# Mutations in a minibinder against 7,8-dihydroneopterin aldolase

The target was 7,8-dihydroneopterin aldolase from Ruficoccus.

Target sequence: MDSIQIDGIEAFGFHGVYAHERENGQNFTAHAKLSLPLGKVGRSDALADTVNYVEVIAVVREVLSGPAFDTLEAVAETASALILERFPLVCAVELTVVKPEAPIENFGGRVSVTVVRERGE

Starting binder sequence: GKEVKEEDFKELYKILEKIEKLLKKLEKKGSSYNIDFYIFLYNKNAKNAERMKKIKNEKLKRYDYREIKQFAKLLVEVLKKILKKNQ

All structures were generated by a model, and the effects on binding were predicted from them rather than measured.

## Around target Pro67, Phe69 and Arg22

Design 1 introduced Phe71Trp and ranked far worse than its parent, the starting binder. Phe71, on binder helix 3, had rested against target Val63, Pro67 and Thr78. With tryptophan there, the binder could not be placed reliably on the target. The site probably accommodated a single aromatic ring more readily than the larger indole.

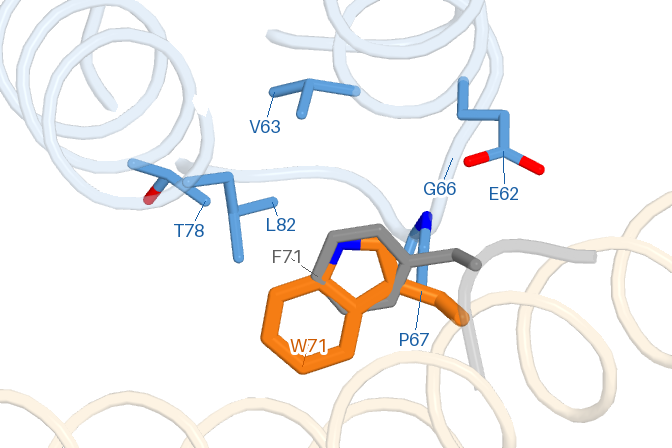
Phe71Trp, with the old side chain in gray, the new one in orange, and target residues including Val63, Pro67 and Thr78 in blue. Throughout, dashed lines are the polar contacts of just the one model drawn; only those that persist from model to model count as bonds in the text.

In design 2, Arg51Phe lowered predicted affinity. Arg51, on binder helix 2, had lain near target Arg22, a pairing of like charges. Phenylalanine removed that charge but found no lasting partner. Elsewhere, binder Glu67 gained a hydrogen bond to target Ser65 and binder Phe71 reached target Leu82, while binder Ile68 left target Pro67 and binder Lys81 approached the like charge of target Arg86.

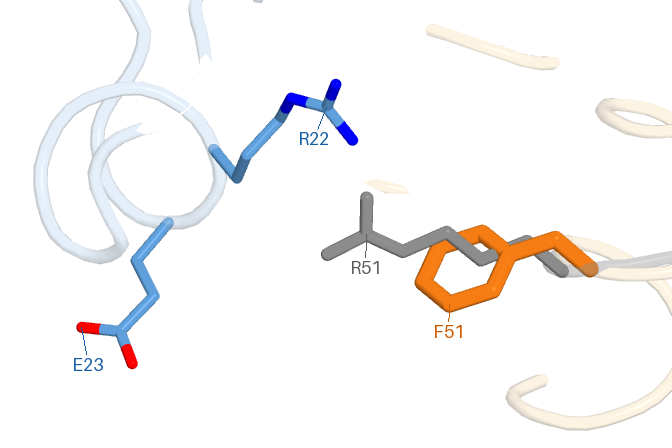
Binder mutation Arg51Phe beside target Arg22 and Glu23.

Asn45Asp, design 3, was computed to be strongly unfavorable. Asn45 on binder helix 2 had touched target Pro67, and the variant had no dependable binding mode. Aspartate is nearly the same shape as asparagine, so the likely cost was placing a negative charge against a nonpolar ring.

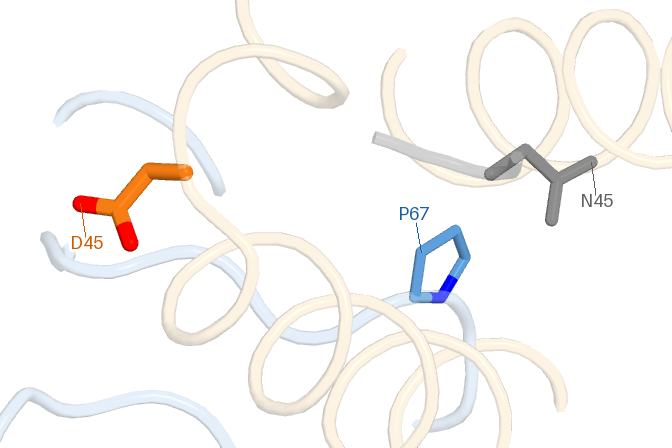
Asn45Asp overlaid on the parent's pose, next to target Pro67.

Design 4 carried Arg51Asp and ranked far worse. In principle, reversing the binder's charge could have turned repulsion from target Arg22 into attraction, but no convincing complex emerged. Simple charge pairing did not account for this result.

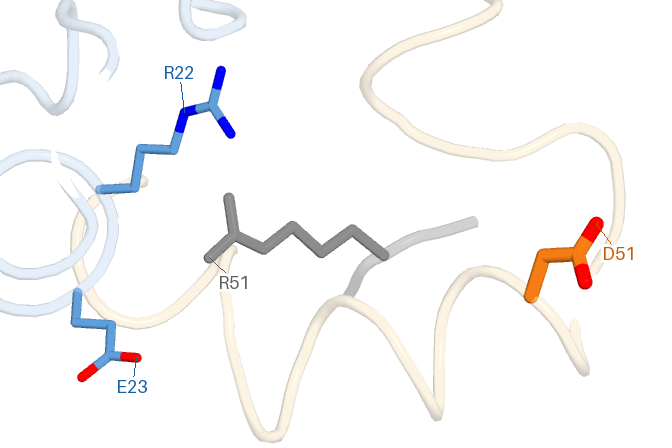
Arg51Asp superimposed on the parent's pose, with target Arg22 and Glu23.

With Lys44Pro in design 5, predicted affinity was much lower. Binder Lys44 had lain against target Phe69, and after the mutation the binder's placement was uncertain. Proline lacks the backbone hydrogen used in helical hydrogen bonds, so it may have distorted helix 2 as well as removing the long side chain.

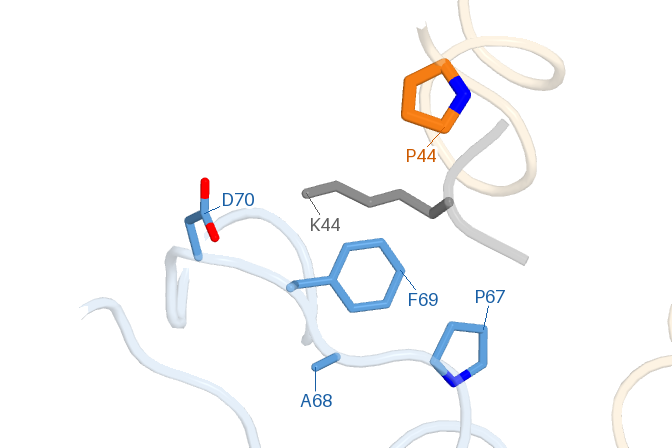
Lys44Pro laid onto the parent's pose, near target Pro67, Ala68, Phe69 and Asp70.

Design 6, Arg51Leu, also ranked far worse. Leucine suits helices and removed the like charge near target Arg22, yet it gave no reliable complex. Aromatic, acidic and aliphatic replacements had all lost ground, suggesting that binder Arg51 contributed something its contacts did not reveal.

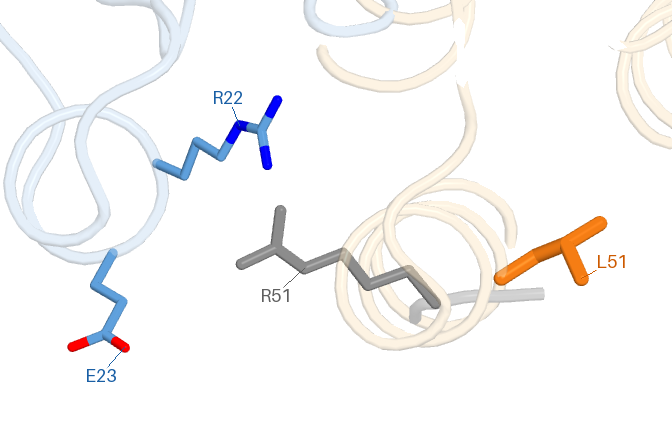
Arg51Leu in the parent's pose, alongside target Arg22 and Glu23.

## Target Leu82, Glu85 and Arg86, and the Phe69 loop

Lys81Gln left predicted affinity essentially unchanged in design 7. Both side chains, on binder helix 3, leaned against target Arg86, so this contact apparently did not require a positive charge. The parent kept its lysine.

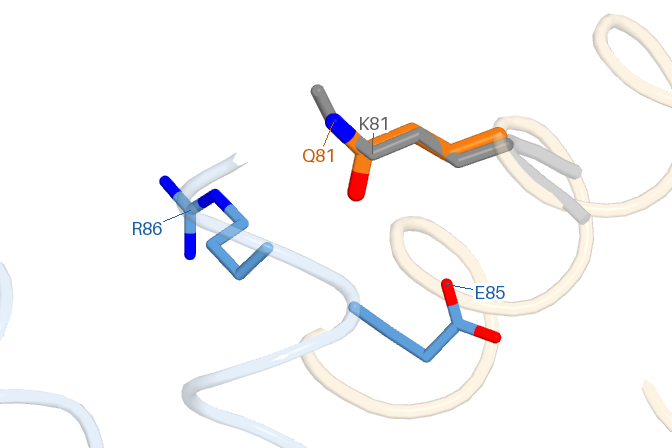
Binder mutation Lys81Gln near target Glu85 and Arg86.

Design 8 made the mutation Val78Arg, which was computed to be highly unfavorable. Val78 on binder helix 3 had fitted against target Leu82 and Glu85. Arginine might have paired with that glutamate, but no well-defined complex resulted. A long, charged side chain was probably hard to accommodate beside the target's leucine.

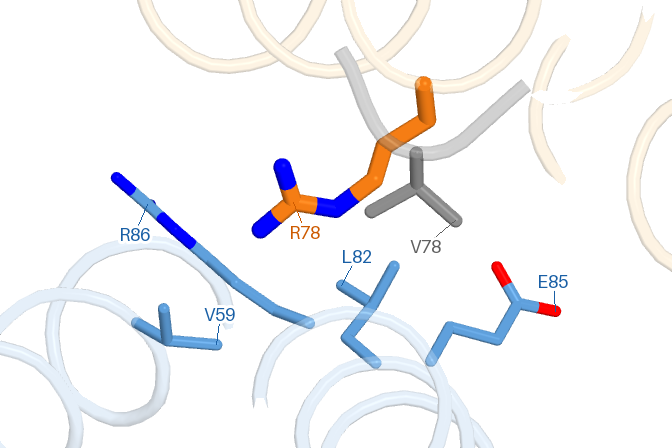
Val78Arg among target Val59, Leu82, Glu85 and Arg86.

Val78Gln, in design 9, ranked far worse too. A neutral amide likewise left the binder without a trustworthy position, so charge alone was an unlikely explanation. Together, the two variants suggested that the surface at target Leu82 favored a compact, nonpolar partner.

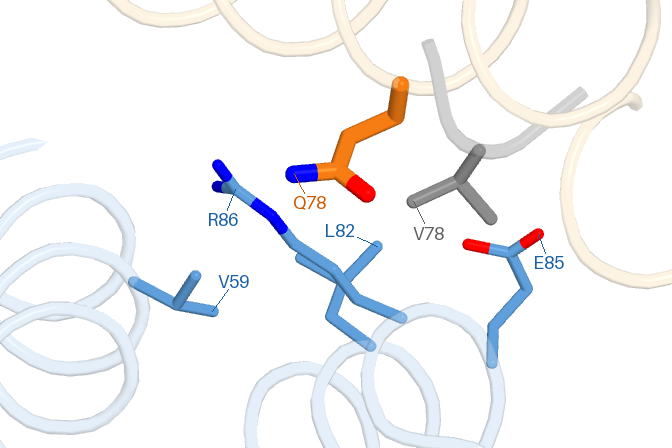
Val78Gln facing target Val59, Leu82, Glu85 and Arg86.

Predicted affinity was much lower for design 10, Phe40Val. Phe40 on binder helix 2 had met the aromatic side chain of target Phe69, whereas the variant could not be positioned with confidence. Valine is also hydrophobic, but it presumably lacked the reach and broad face of a ring.

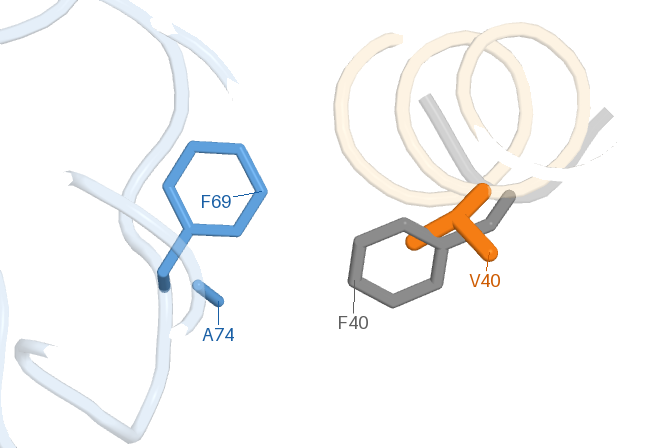
Phe40Val overlaid on the parent's pose, with target Phe69 and Ala74.

Design 11, Ile82Thr, ranked about level with the parent. On binder helix 3, isoleucine's packing against target Glu85 became a hydrogen bond from threonine. Binder Arg51 and Leu60 reached target Phe14, and Arg51 also hydrogen-bonded to the backbone of target Arg22. However, binder Asn45 and Ile68 lost target Pro67, and Ile68 also lost target Gly66. These changes may have offset one another, and the mutation was not kept.

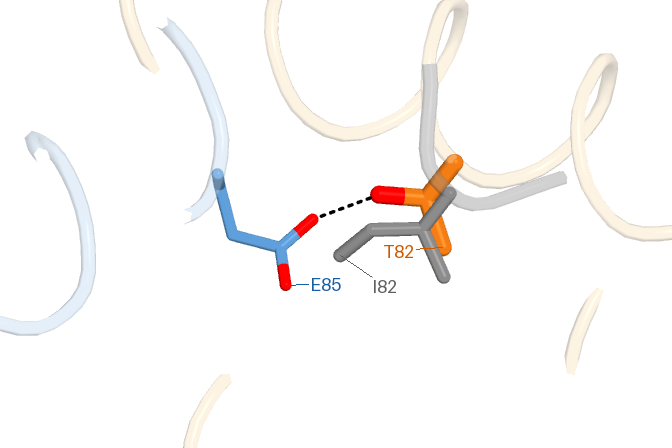
Binder mutation Ile82Thr next to target Glu85.

In design 12, Tyr38Asn was computed to be very unfavorable. Tyr38 on binder helix 2 had only grazed target Ala81, Leu82 and Glu85, yet the variant yielded no credible binding mode. Such light contacts did not explain so large an effect. The ring may have supported the binder's own fold, and asparagine is also a poor helix former.

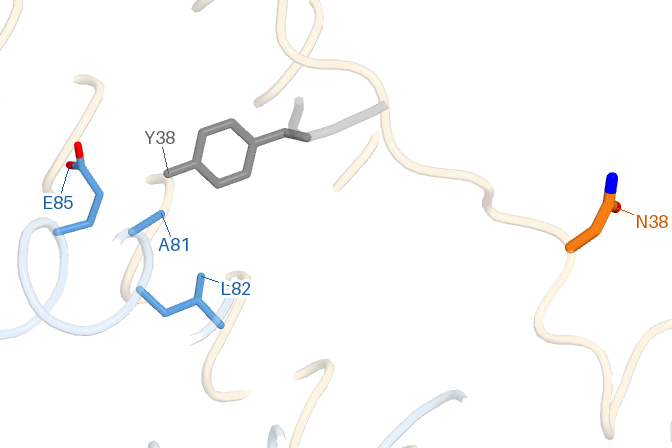
Tyr38Asn superimposed on the parent's pose, near target Ala81, Leu82 and Glu85.

## The edges at target Glu85, Phe14 and Ser65

Design 13 carried Tyr33Phe and had higher predicted affinity. Tyr33, in a binder loop, had brushed target Glu85, while phenylalanine made no persistent contact. Farther away, binder Leu60 gained contacts with target Phe14 and Asn24, and binder Tyr63 hydrogen-bonded to the backbone of target Phe12. Binder Ile68 lost target Gly66 and Pro67. The benefit of removing the hydroxyl therefore seemed indirect, perhaps a shift in how the binder sat. This design became the parent.

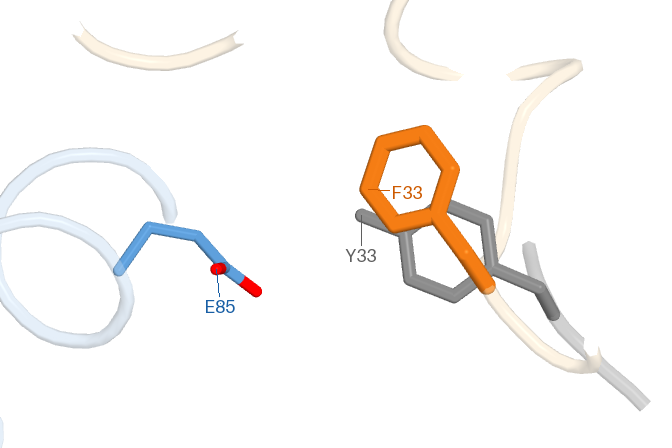
Binder mutation Tyr33Phe shown with target Glu85.

Adding Asp64Ala gave design 14, which ranked better than the new parent. Both residues, on binder helix 3, touched target Phe14. A methyl group is plausibly a better neighbor for an aromatic ring than a carboxylate, which prefers water, and alanine also favors helices. Tyr33Phe + Asp64Ala was carried forward.

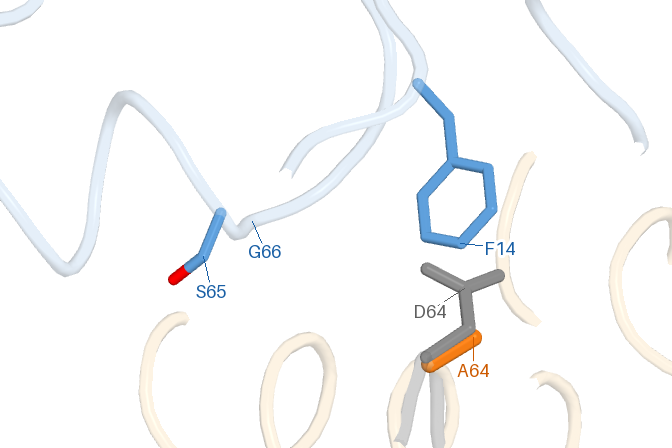
Asp64Ala beside target Phe14, Ser65 and Gly66.

Lys85Asn, design 15, was computed to be roughly neutral. Lys85, near the end of binder helix 3, had formed a salt bridge with target Glu85, and asparagine held no consistent contact. The bridge evidently added little, as is common for ion pairs exposed to water. The parent was unchanged.

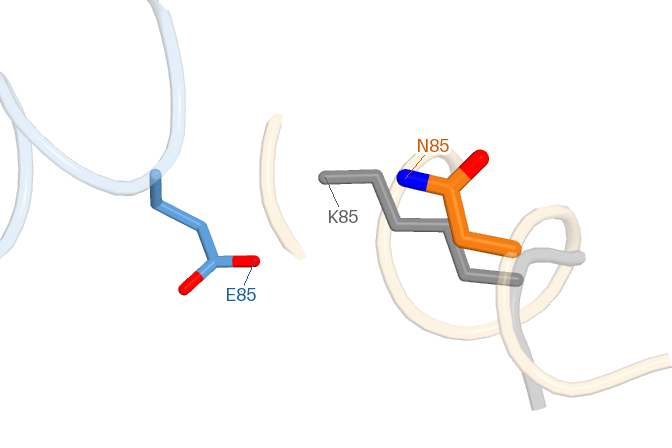
Binder mutation Lys85Asn opposite target Glu85.

Glu67Gly raised predicted affinity in design 16. Glu67 on binder helix 3 had touched and hydrogen-bonded to target Ser65, whereas glycine only skimmed target Ser65 and Gly66. Binder Tyr38 and Leu74 both gained contact with target Leu82, while binder Tyr63 lost its hydrogen bond to target Phe12 and its contact with target Phe14. Removing the side chain may have let the helices settle onto the hydrophobic surface, outweighing glycine's usual cost in a helix. The parent became Tyr33Phe + Asp64Ala + Glu67Gly.

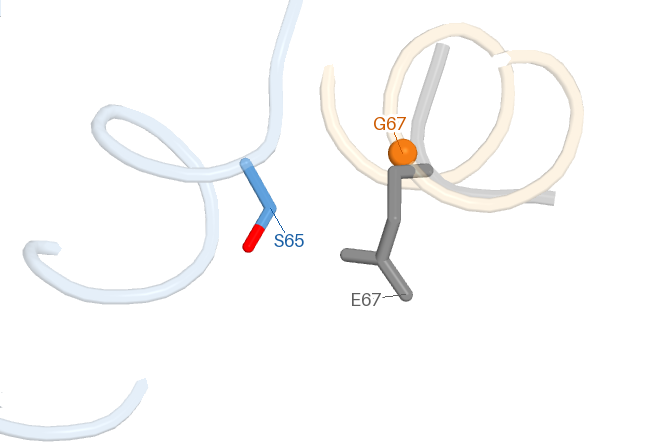
Binder mutation Glu67Gly next to target Ser65.

## Around target Thr78, Asp70 and Phe12

Design 17, Phe37Pro, ranked worse than this parent. Phe37 on binder helix 2 had covered target Glu77, Thr78 and Ala81, and proline maintained none of those contacts. Binder Tyr38 and Leu74 also lost target Leu82, although binder Arg51 came to rest against target Arg22. Loss of the ring's broad surface was the likely cause, possibly compounded by proline's rigid backbone.

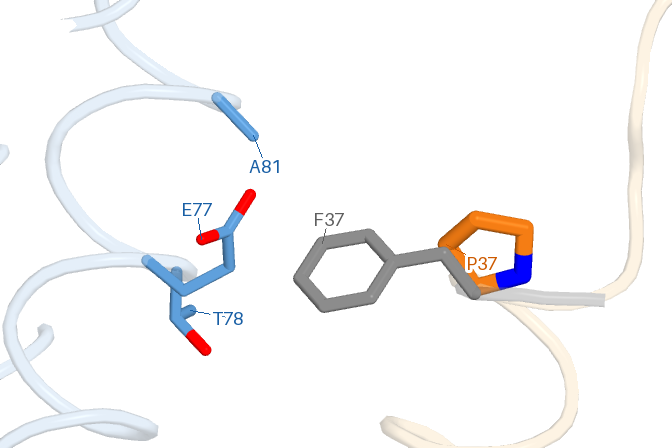
Phe37Pro facing target Glu77, Thr78 and Ala81.

For design 18, Lys44Trp was computed to be unfavorable. In this parent, binder Lys44 lay against target Phe69 and formed a salt bridge with target Asp70, though it was also near the like charge of target Arg22. Tryptophan touched target Ala68, Phe69 and Asp70 and hydrogen-bonded to the Ala68 backbone, and binder Ile55 reached target Phe14. The added contacts apparently did not compensate for losing a flexible side chain that offered both packing and a complementary charge.

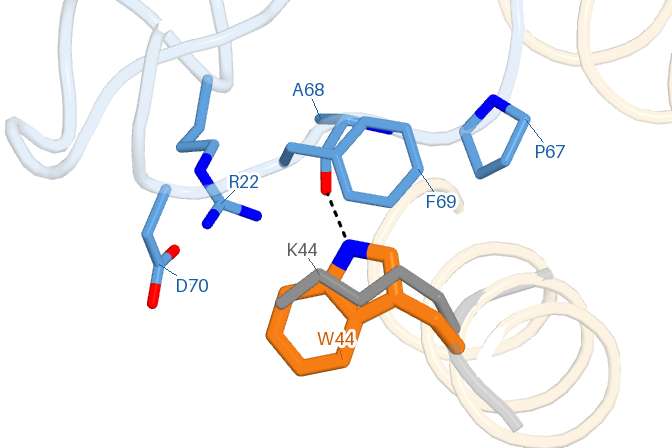
Lys44Trp among target Arg22, Ala68, Phe69 and Asp70.

Predicted affinity stayed about the same with Tyr63Gln in design 19. Glutamine, on binder helix 3, lay against target Phe12 as tyrosine had, suggesting that this contact did not need an aromatic ring. The mutation was not carried forward.

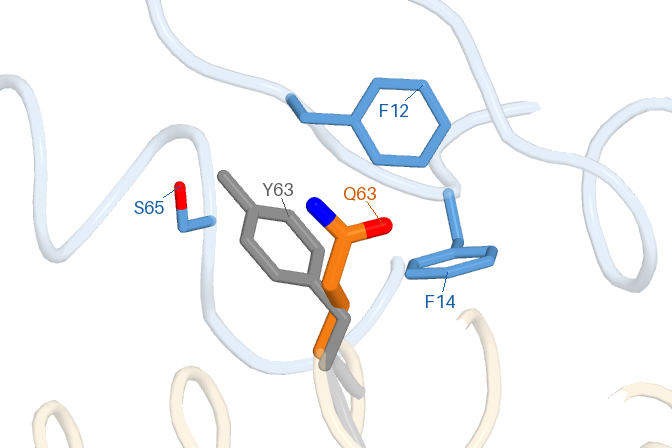
Tyr63Gln near target Phe12, Phe14 and Ser65.

## The whole interface

The best design overall was design 16, Tyr33Phe + Asp64Ala + Glu67Gly. It ranked far better than the starting binder, and its interface was predicted with confidence.

Final binder sequence: GKEVKEEDFKELYKILEKIEKLLKKLEKKGSSFNIDFYIFLYNKNAKNAERMKKIKNEKLKRYAYRGIKQFAKLLVEVLKKILKKNQ

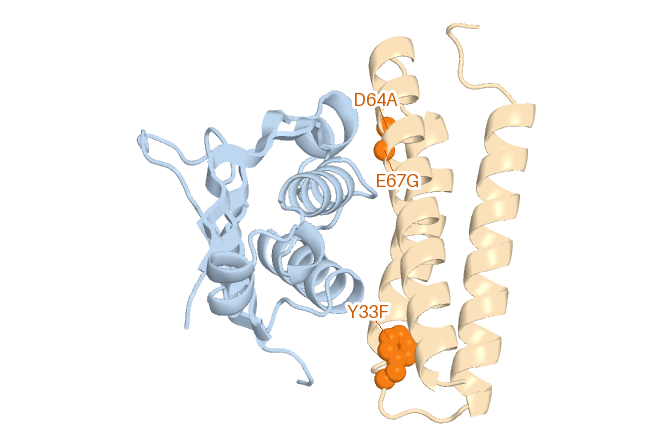
The final complex, with the target in pale blue, the binder in pale orange, and the side chains that differ from the start as orange spheres.

The predictions favored a binder with closely fitted hydrophobic side chains over target Pro67, Phe69, Thr78 and Leu82. On binder helix 2, that meant aromatic rings at Phe37, Tyr38 and Phe40. On helix 3, it meant phenylalanine rather than tryptophan at position 71 and a compact, nonpolar residue at 78. Binder Leu41, Asn48, Leu60, Leu74 and Glu77 also contacted the target but were never varied.

Among the binder's polar positions, the predictions preferred lysine at 44, neutral asparagine at 45, and arginine at 51 despite the nearby target Arg22. They favored small, uncharged residues over acids at binder positions 64 and 67, facing target Phe14 and Ser65, and phenylalanine over tyrosine at loop position 33. Binder positions 63, 81, 82 and 85 each tolerated the one neutral, polar replacement tried.

On this computed evidence, the changes to avoid were prolines in helix 2, loss of its aromatic rings, a negative charge against target Pro67, and bulkier or more polar side chains in the hydrophobic center.